The target is a VRR-NUC domain-containing protein from Sphingomonas.

Target sequence: MTRIRRQSPPKLAERPIQRANIQLLAMMGCHAVHTPNGSHLAGDAVARAKQTAALKGDGVRPGFPDLTVLDQRQPRVGFMEVKREGRVDLDPDQVWWRDELQRLGFPWALVNTPDGGAVALRSWGWR

Starting nanobody, numbered sequentially along the chain: EVQLVESGGGLVQPGGSLRLSCAASGFTINDKNVIHWVRRAPGKGEELVARLVLLIDYTYYADSVKGRFTISADISKNTAYLQMNSLRVEDTAVYYCARSRIYIGNGIVYYKIDHWGQGTLVTVSS

Computed backbone of the complex, before any changes:
Amino acid sequence: MTRIRRQSPPKLAERPIQRANIQLLAMMGCHAVHTPNGSHLAGDAVARAKQTAALKGDGVRPGFPDLTVLDQRQPRVGFMEVKREGRVDLDPDQVWWRDELQRLGFPWALVNTPDGGAVALRSWGWR
Amino acid sequence: EVQLVESGGGLVQPGGSLRLSCAASGFTINDKNVIHWVRRAPGKGEELVARLVLLIDYTYYADSVKGRFTISADISKNTAYLQMNSLRVEDTAVYYCARSRIYIGNGIVYYKIDHWGQGTLVTVSS
Repeated sequence: MTRIRRQSPPKLAERPIQRANIQLLAMMGCHAVHTPNGSHLAGDAVARAKQTAALKGDGVRPGFPDLTVLDQRQPRVGFMEVKREGRVDLDPDQVWWRDELQRLGFPWALVNTPDGGAVALRSWGWR
Repeated sequence: EVQLVESGGGLVQPGGSLRLSCAASGFTINDKNVIHWVRRAPGKGEELVARLVLLIDYTYYADSVKGRFTISADISKNTAYLQMNSLRVEDTAVYYCARSRIYIGNGIVYYKIDHWGQGTLVTVSS
């Protein structure tokens, strides 16, 4: 058995991956809508705590998937968590939402490549 | 045994073109695979140049090569290609073909490179 020198391509950050998936899903006939989850708040600890409480009062939920995906061809919805390239770990809030969405009968995927959302659509049977 | 053999590298002037080939053996290039082109320039790390995802008929390109490079495959010849046009000095690198398989488990979609070619050198110099 010959061992080839291991080489890994540079890993993409989460934001470019999210943007690429939104664009690709649009080309495939889906609206991919980013659902903010309160993760980047300005100010000191007191200001951030106040903003977090306000967002929670407005119905923002931690761990909710980054993308809500609406099919333009049929009335159905799915959800996608986006991670930076190579990452597949979920925090407890994300696990809870995955399990709950699947229990309710919605498809859920984690994607960590610019094209992973399209692969997810195929696995859902949407394309 | 899975093998990937690159060819088509060489010396070319800026503005020129080359086509790299990646002949696969031990597996069939099909919708279960992702084909990558990765390059390593002297004194630099690896850069993903292009990715072909046959399952969804999708190509990805690095911003540095968009509009100039085209990845493709000829399934009947079990060979992938990288057409490189409008070459620049900064495109000088060893170019590697790589394969990954698509994994979908409990909703998680990912690709993991499991085989690499030996590389082919492209030198762009006046």

All structures and changes in binding described here come from computation, not experiment.

L55G is predicted to weaken binding sharply. In the starting design, Leu55 of CDR2 rests against the target's Arg122 and makes a backbone hydrogen bond with it. With glycine there, the nanobody cannot be placed reliably, perhaps because the loop loses packing and gains flexibility.

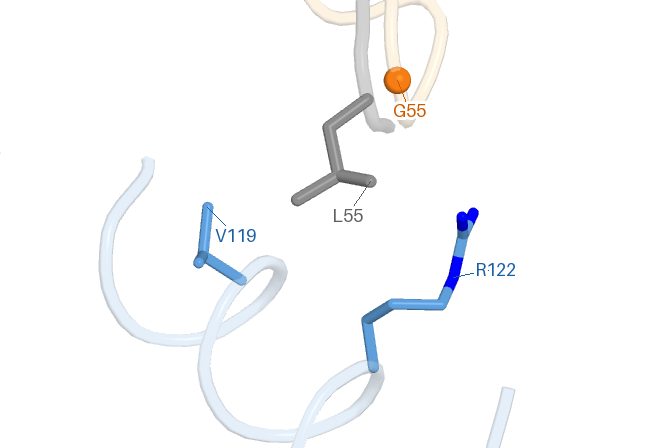
L55G overlaid on the earlier pose, with the old side chain gray, the new residue orange and target residues Val119 and Arg122 blue. These views use one predicted model apiece and draw its polar contacts as dashes; a bond that most other predictions lack is treated as absent in the text.

For L55H+I56M+Y110L, the predicted effect is strongly negative. This replaces Leu55 together with Ile56, which lies against Ala118 and Val119 on a target helix, and CDR3's Tyr110, which grazes the target's Asn112. No convincing complex emerges. A polar histidine and a flexible methionine may suit the helix poorly, but the three effects cannot be separated.

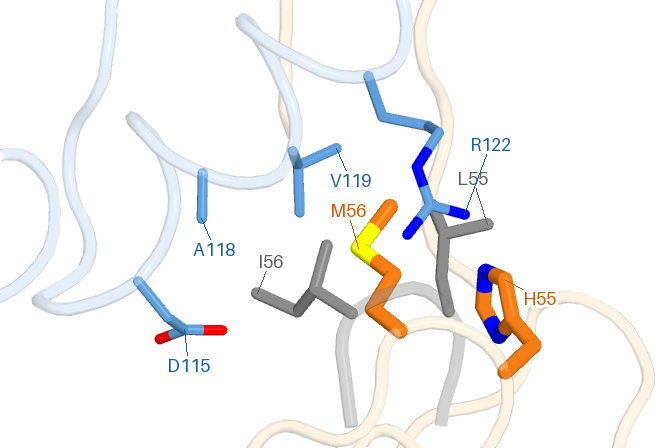
L55H and I56M overlaid on the earlier pose, near target residues Ala118, Val119 and Arg122.

I102L is expected to enhance affinity, and this mutant becomes the current lead. Ile102 in CDR3 hardly reaches the target's Val119, whereas leucine packs against it, probably because branching one carbon farther out fits the hydrophobic surface better. In CDR2, Val53 gains contact with the target's Asp115, while Arg51 loses its salt bridge to that residue and Tyr60 leaves the target's Pro114.

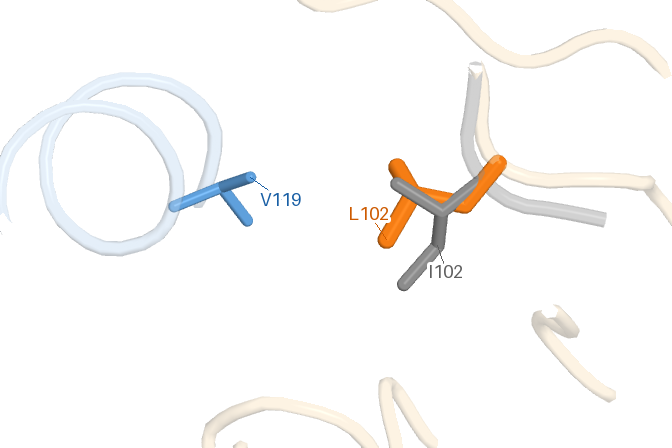
I102L beside the target's Val119.

V53T+G107A+Y111L is predicted to weaken binding greatly. In the current lead, Gly107 of CDR3 hydrogen bonds, backbone to backbone, with Leu110 on a target strand. Tyr111 covers the target's Thr113 and Asp115 and hydrogen bonds to the aspartate, which Val53 also touches. The mutant has no dependable binding mode. Leucine cannot supply tyrosine's hydrogen bond, and alanine may hinder the strand pairing.

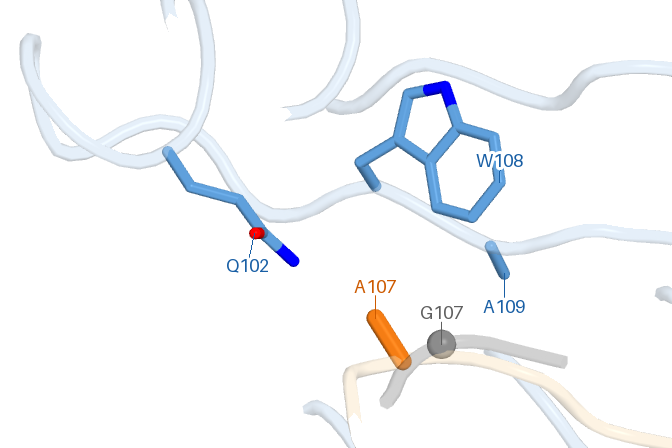
G107A with target residues Gln102, Trp108 and Ala109.

V53I alone has a large negative predicted effect. Val53 sits against the target's Asp115, and adding just one carbon leaves the nanobody's position uncertain. The contacts do not explain so severe a response.

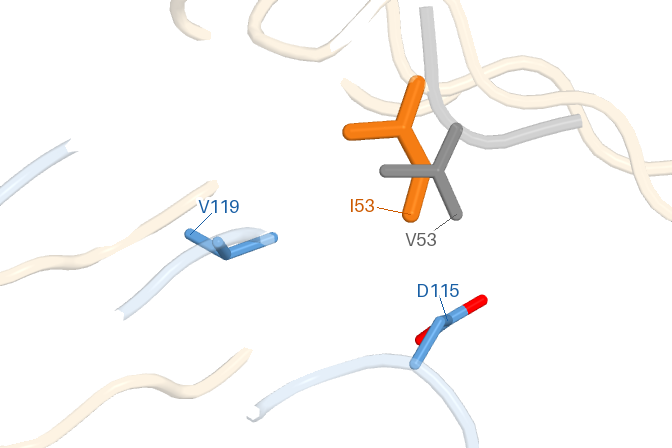
V53I next to the target's Asp115 and Val119.

N106D+G107D+Y111Q is expected to reduce affinity severely. The binder's Asn106 only brushes target residues Arg98, Gln102 and Trp108, but Gly107 and Tyr111 both make hydrogen bonds across the interface. Although acidic residues might seem suited to the nearby arginine, no reliable complex forms. Giving position 107 a side chain or removing the ring at 111 could each be responsible.

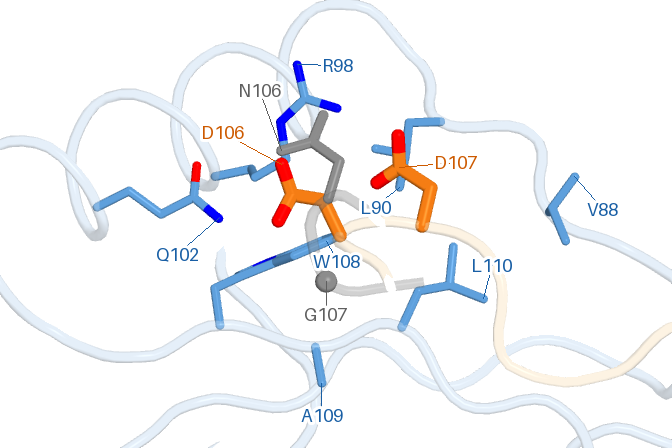
N106D and G107D overlaid on the earlier pose, near target residues Arg98, Gln102, Trp108 and Leu110.

N33T+N106G+Y110S is predicted to strengthen binding, and all three mutations join I102L in the current lead. Tyr110, which by now packs against the target's Val88, gives way to a serine that hydrogen bonds to the target's Asn112. A small hydroxyl group plausibly suits this polar loop residue. Gly106 only skims the target, position 33 in CDR1 has no consistent contact before or after, and the binder's Val109 gains packing on the target's Gly116. The new hydrogen bond is an attractive explanation, though no mutant isolates it.

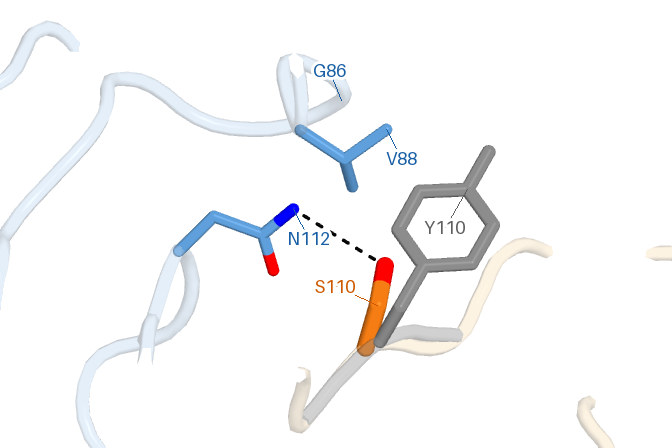
Y110S among target residues Gly86, Val88 and Asn112.

The predicted effect of L55F+G107D+I108L is heavily negative. Besides altering Leu55 at the helix and Gly107 at the strand, it replaces Ile108, which nestles against the target's Val88 and Leu110. The resulting arrangement is too uncertain to read. G107D is again a suspect, but either change in hydrophobic shape could contribute.

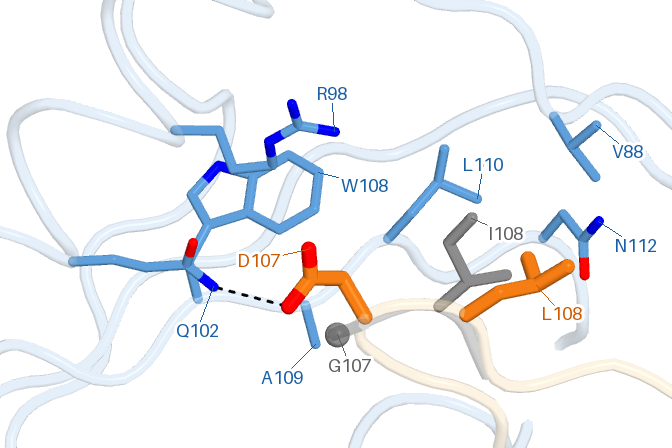
G107D and I108L with target residues Val88, Trp108 and Leu110.

V53G+L55I+V109P is expected to reduce affinity drastically. The binder's Val109 pairs its backbone with the target's Leu110 and packs against Gly116, Val119 and Ala120 of the helix. Proline lacks an amide hydrogen and generally disrupts strands, which could explain why no clear binding mode remains. The CDR2 mutations also remove Val53's lightly touching side chain and reshape the one beside the target's Arg122.

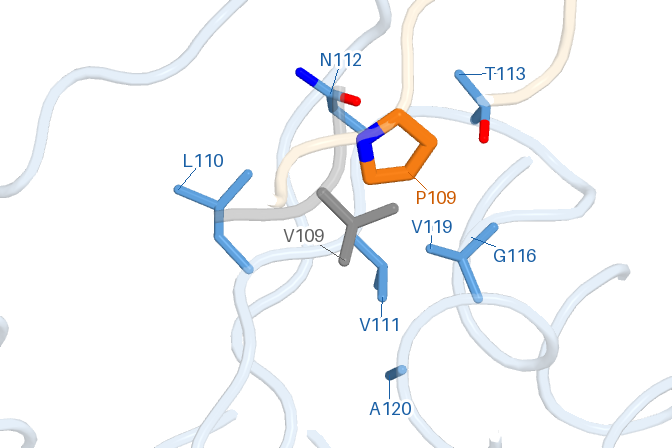
V109P near target residues Leu110, Gly116, Val119 and Ala120.

L102Y+V109M+Y111L is predicted to weaken binding substantially. Leu102 and Val109 both meet the target's Val119, so enlarging them together may crowd that spot, while Y111L removes the hydrogen bond to the target's Asp115. Without a trustworthy model of the complex, these remain possibilities.

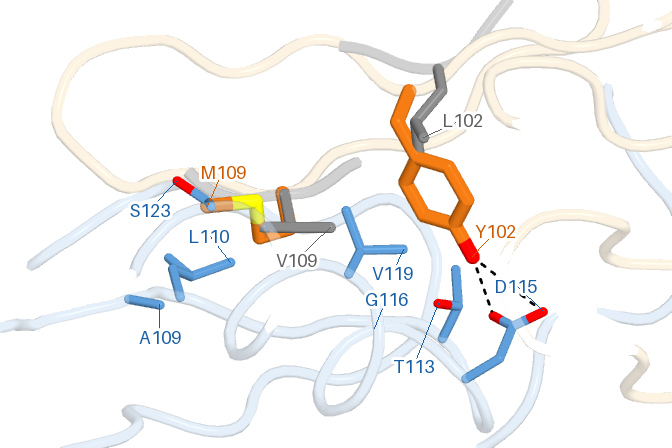
L102Y and V109M around target residues Leu110, Val119 and Ser123.

K32R is expected to leave affinity essentially unchanged, so the current lead stays. Neither lysine nor arginine at this CDR1 position keeps up a contact with the target, and the positive charge is preserved.

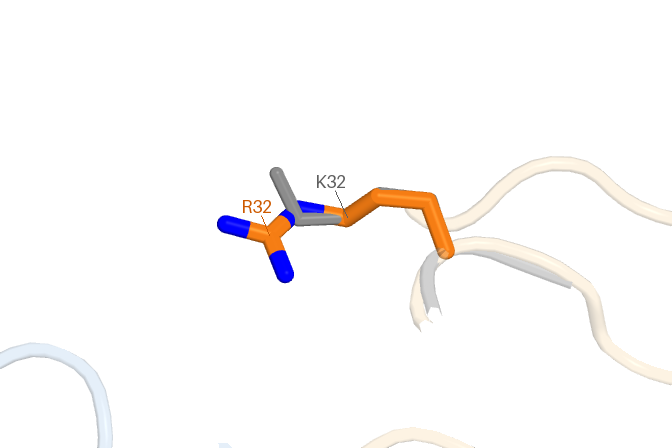
K32R, with no target residue near enough to show.

For V53I+L102I+G106N, the predicted effect is strongly negative. Ile53 packs on the target's Asp115 and Asn106 on its Arg98, but Ile102 scarcely reaches its Val119. The binder's Ile104 also loses Val119, and Val109 loses the target's Gly116. In return, Tyr111 gains contacts with both those target residues, and Arg51 moves its salt bridge from the target's Glu85 to Asp115. Looser aliphatic packing by CDR3 may outweigh the gains, consistent with the earlier benefit of Leu102.

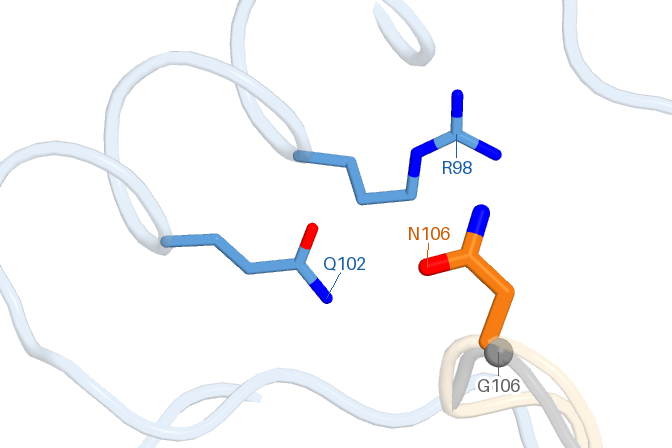
G106N beside the target's Arg98 and Gln102.

G107M+V109Y+S110V is expected to reduce affinity greatly. Both binder residues that pair with the target's Leu110 become much bulkier, and valine cannot reproduce Ser110's hydrogen bond to the target's Asn112. The nanobody finds no well-defined position, possibly because CDR3 can no longer lie close along the strand.

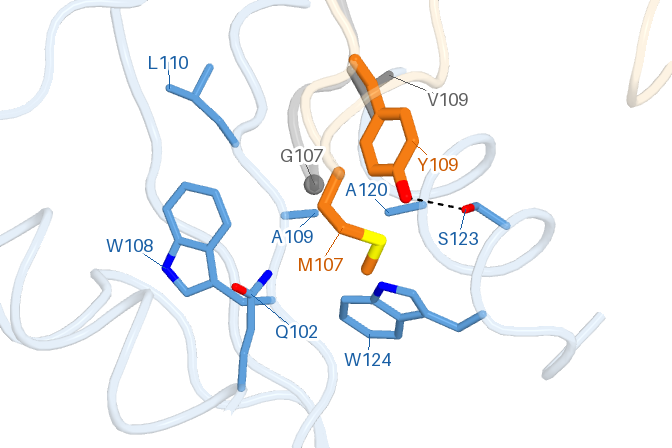
G107M and V109Y near target residues Trp108, Leu110, Ala120 and Trp124.

The predicted effect of R51Y is about neutral, and it is not adopted. Arg51 in CDR2 forms a salt bridge with the target's Glu85, whereas tyrosine hydrogen bonds to its Asp115. One polar contact with an acidic residue apparently stands in for another.

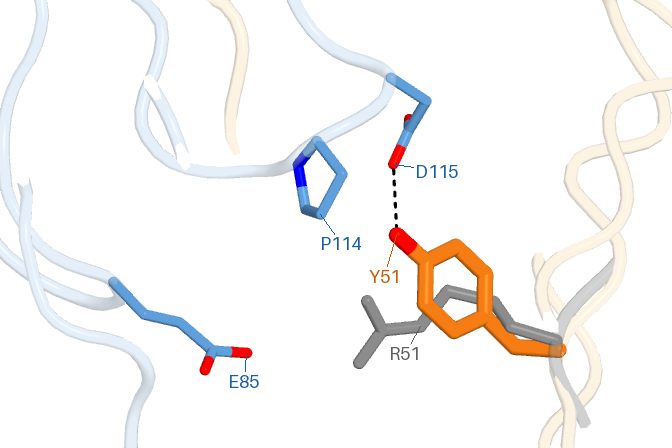
R51Y with target residues Glu85, Pro114 and Asp115.

V53F is predicted to weaken binding sharply. Val53 makes only glancing contact with the target's Asp115 and Val119, suggesting spare room, yet phenylalanine yields no credible complex. A rigid ring may be more than the space can hold.

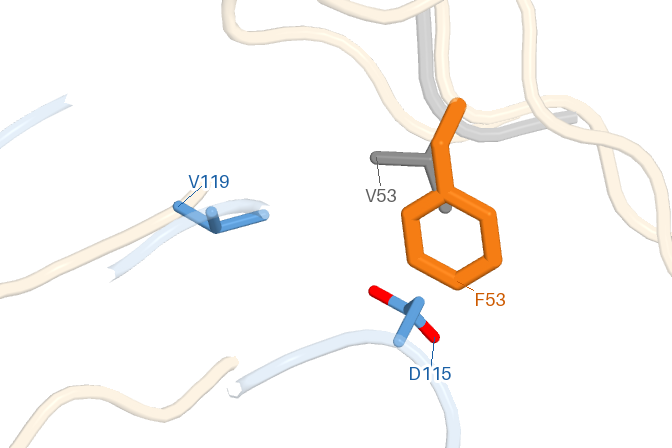
V53F overlaid on the earlier pose, beside the target's Asp115 and Val119.

I108T is expected to reduce affinity. Threonine touches the same target residues as isoleucine, Val88 and Leu110, so the difference probably lies in the quality of the contact: it offers less nonpolar surface and brings a hydroxyl to a hydrophobic patch.

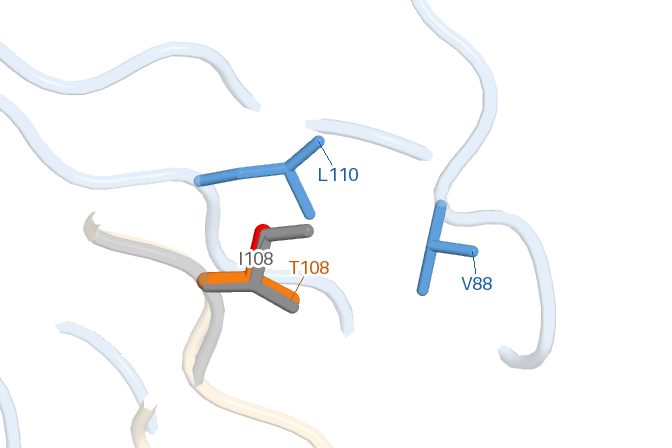
I108T against the target's Val88 and Leu110.

K32R+V53I+S100A is predicted to strengthen binding and becomes the current lead. Ile53 packs on the target's Asp115 and Val119, which valine only grazed, and Arg51 switches its salt bridge from the target's Glu85 to Asp115. Binder positions 32 and 100 have no lasting target contact before or after. Better filling at 53 cannot be the whole story, since both earlier mutants carrying V53I fared much worse than their parents. Its value seems to depend on the surrounding sequence, perhaps including Ala100 in CDR3.

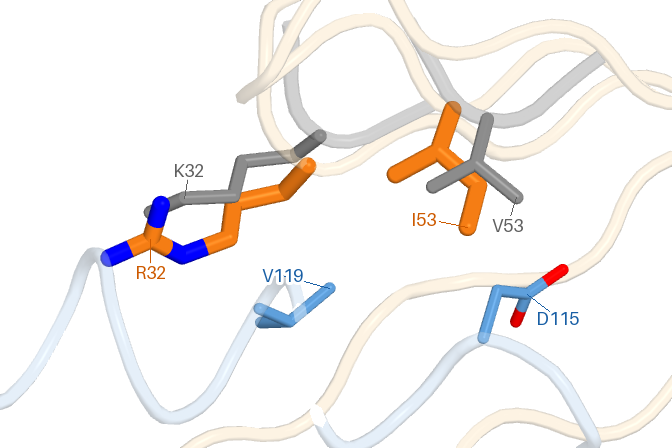
V53I and K32R, shown with the target's Asp115 and Val119.

This mutant is the best design overall. It carries K32R+N33T+V53I+S100A+I102L+N106G+Y110S, has a confidently modelled interface, and is predicted to bind far better than the starting nanobody.

Final sequence: EVQLVESGGGLVQPGGSLRLSCAASGFTINDRTVIHWVRRAPGKGEELVARLILLIDYTYYADSVKGRFTISADISKNTAYLQMNSLRVEDTAVYYCARARLYIGGGIVSYKIDHWGQGTLVTVSS

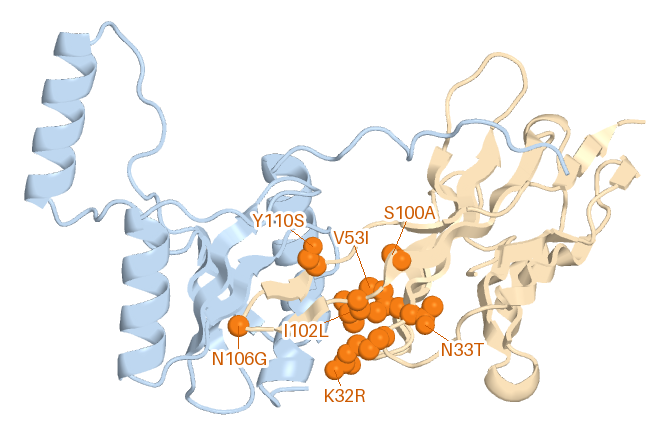
The whole final complex, with the target pale blue, the binder pale orange and the side chains that differ from the start as orange spheres.

For this target, the predictions favor a CDR3 that pairs its backbone with the target's Leu110 through Gly107 and Val109, together with medium-sized aliphatic side chains around the target's Val119. Leu102 has the clearest individual support, and binder residues Ile56, Ile104, Val109 and, in a suitable background, Ile53 complete that cluster. Leu55 holds CDR2 to the target's Arg122, and position 108 does better with isoleucine than with polar threonine. The target's polar residues take polar partners: Tyr111 and Arg51 for its Asp115, with tyrosine tolerated at 51, and Ser110 for its Asn112.

The predictions argue against glycine at binder position 55 and phenylalanine at 53. They also disfavor adding a side chain at 107, putting proline or a bulky residue at 109, and replacing Tyr111, although those mutations were seen only in combination with others.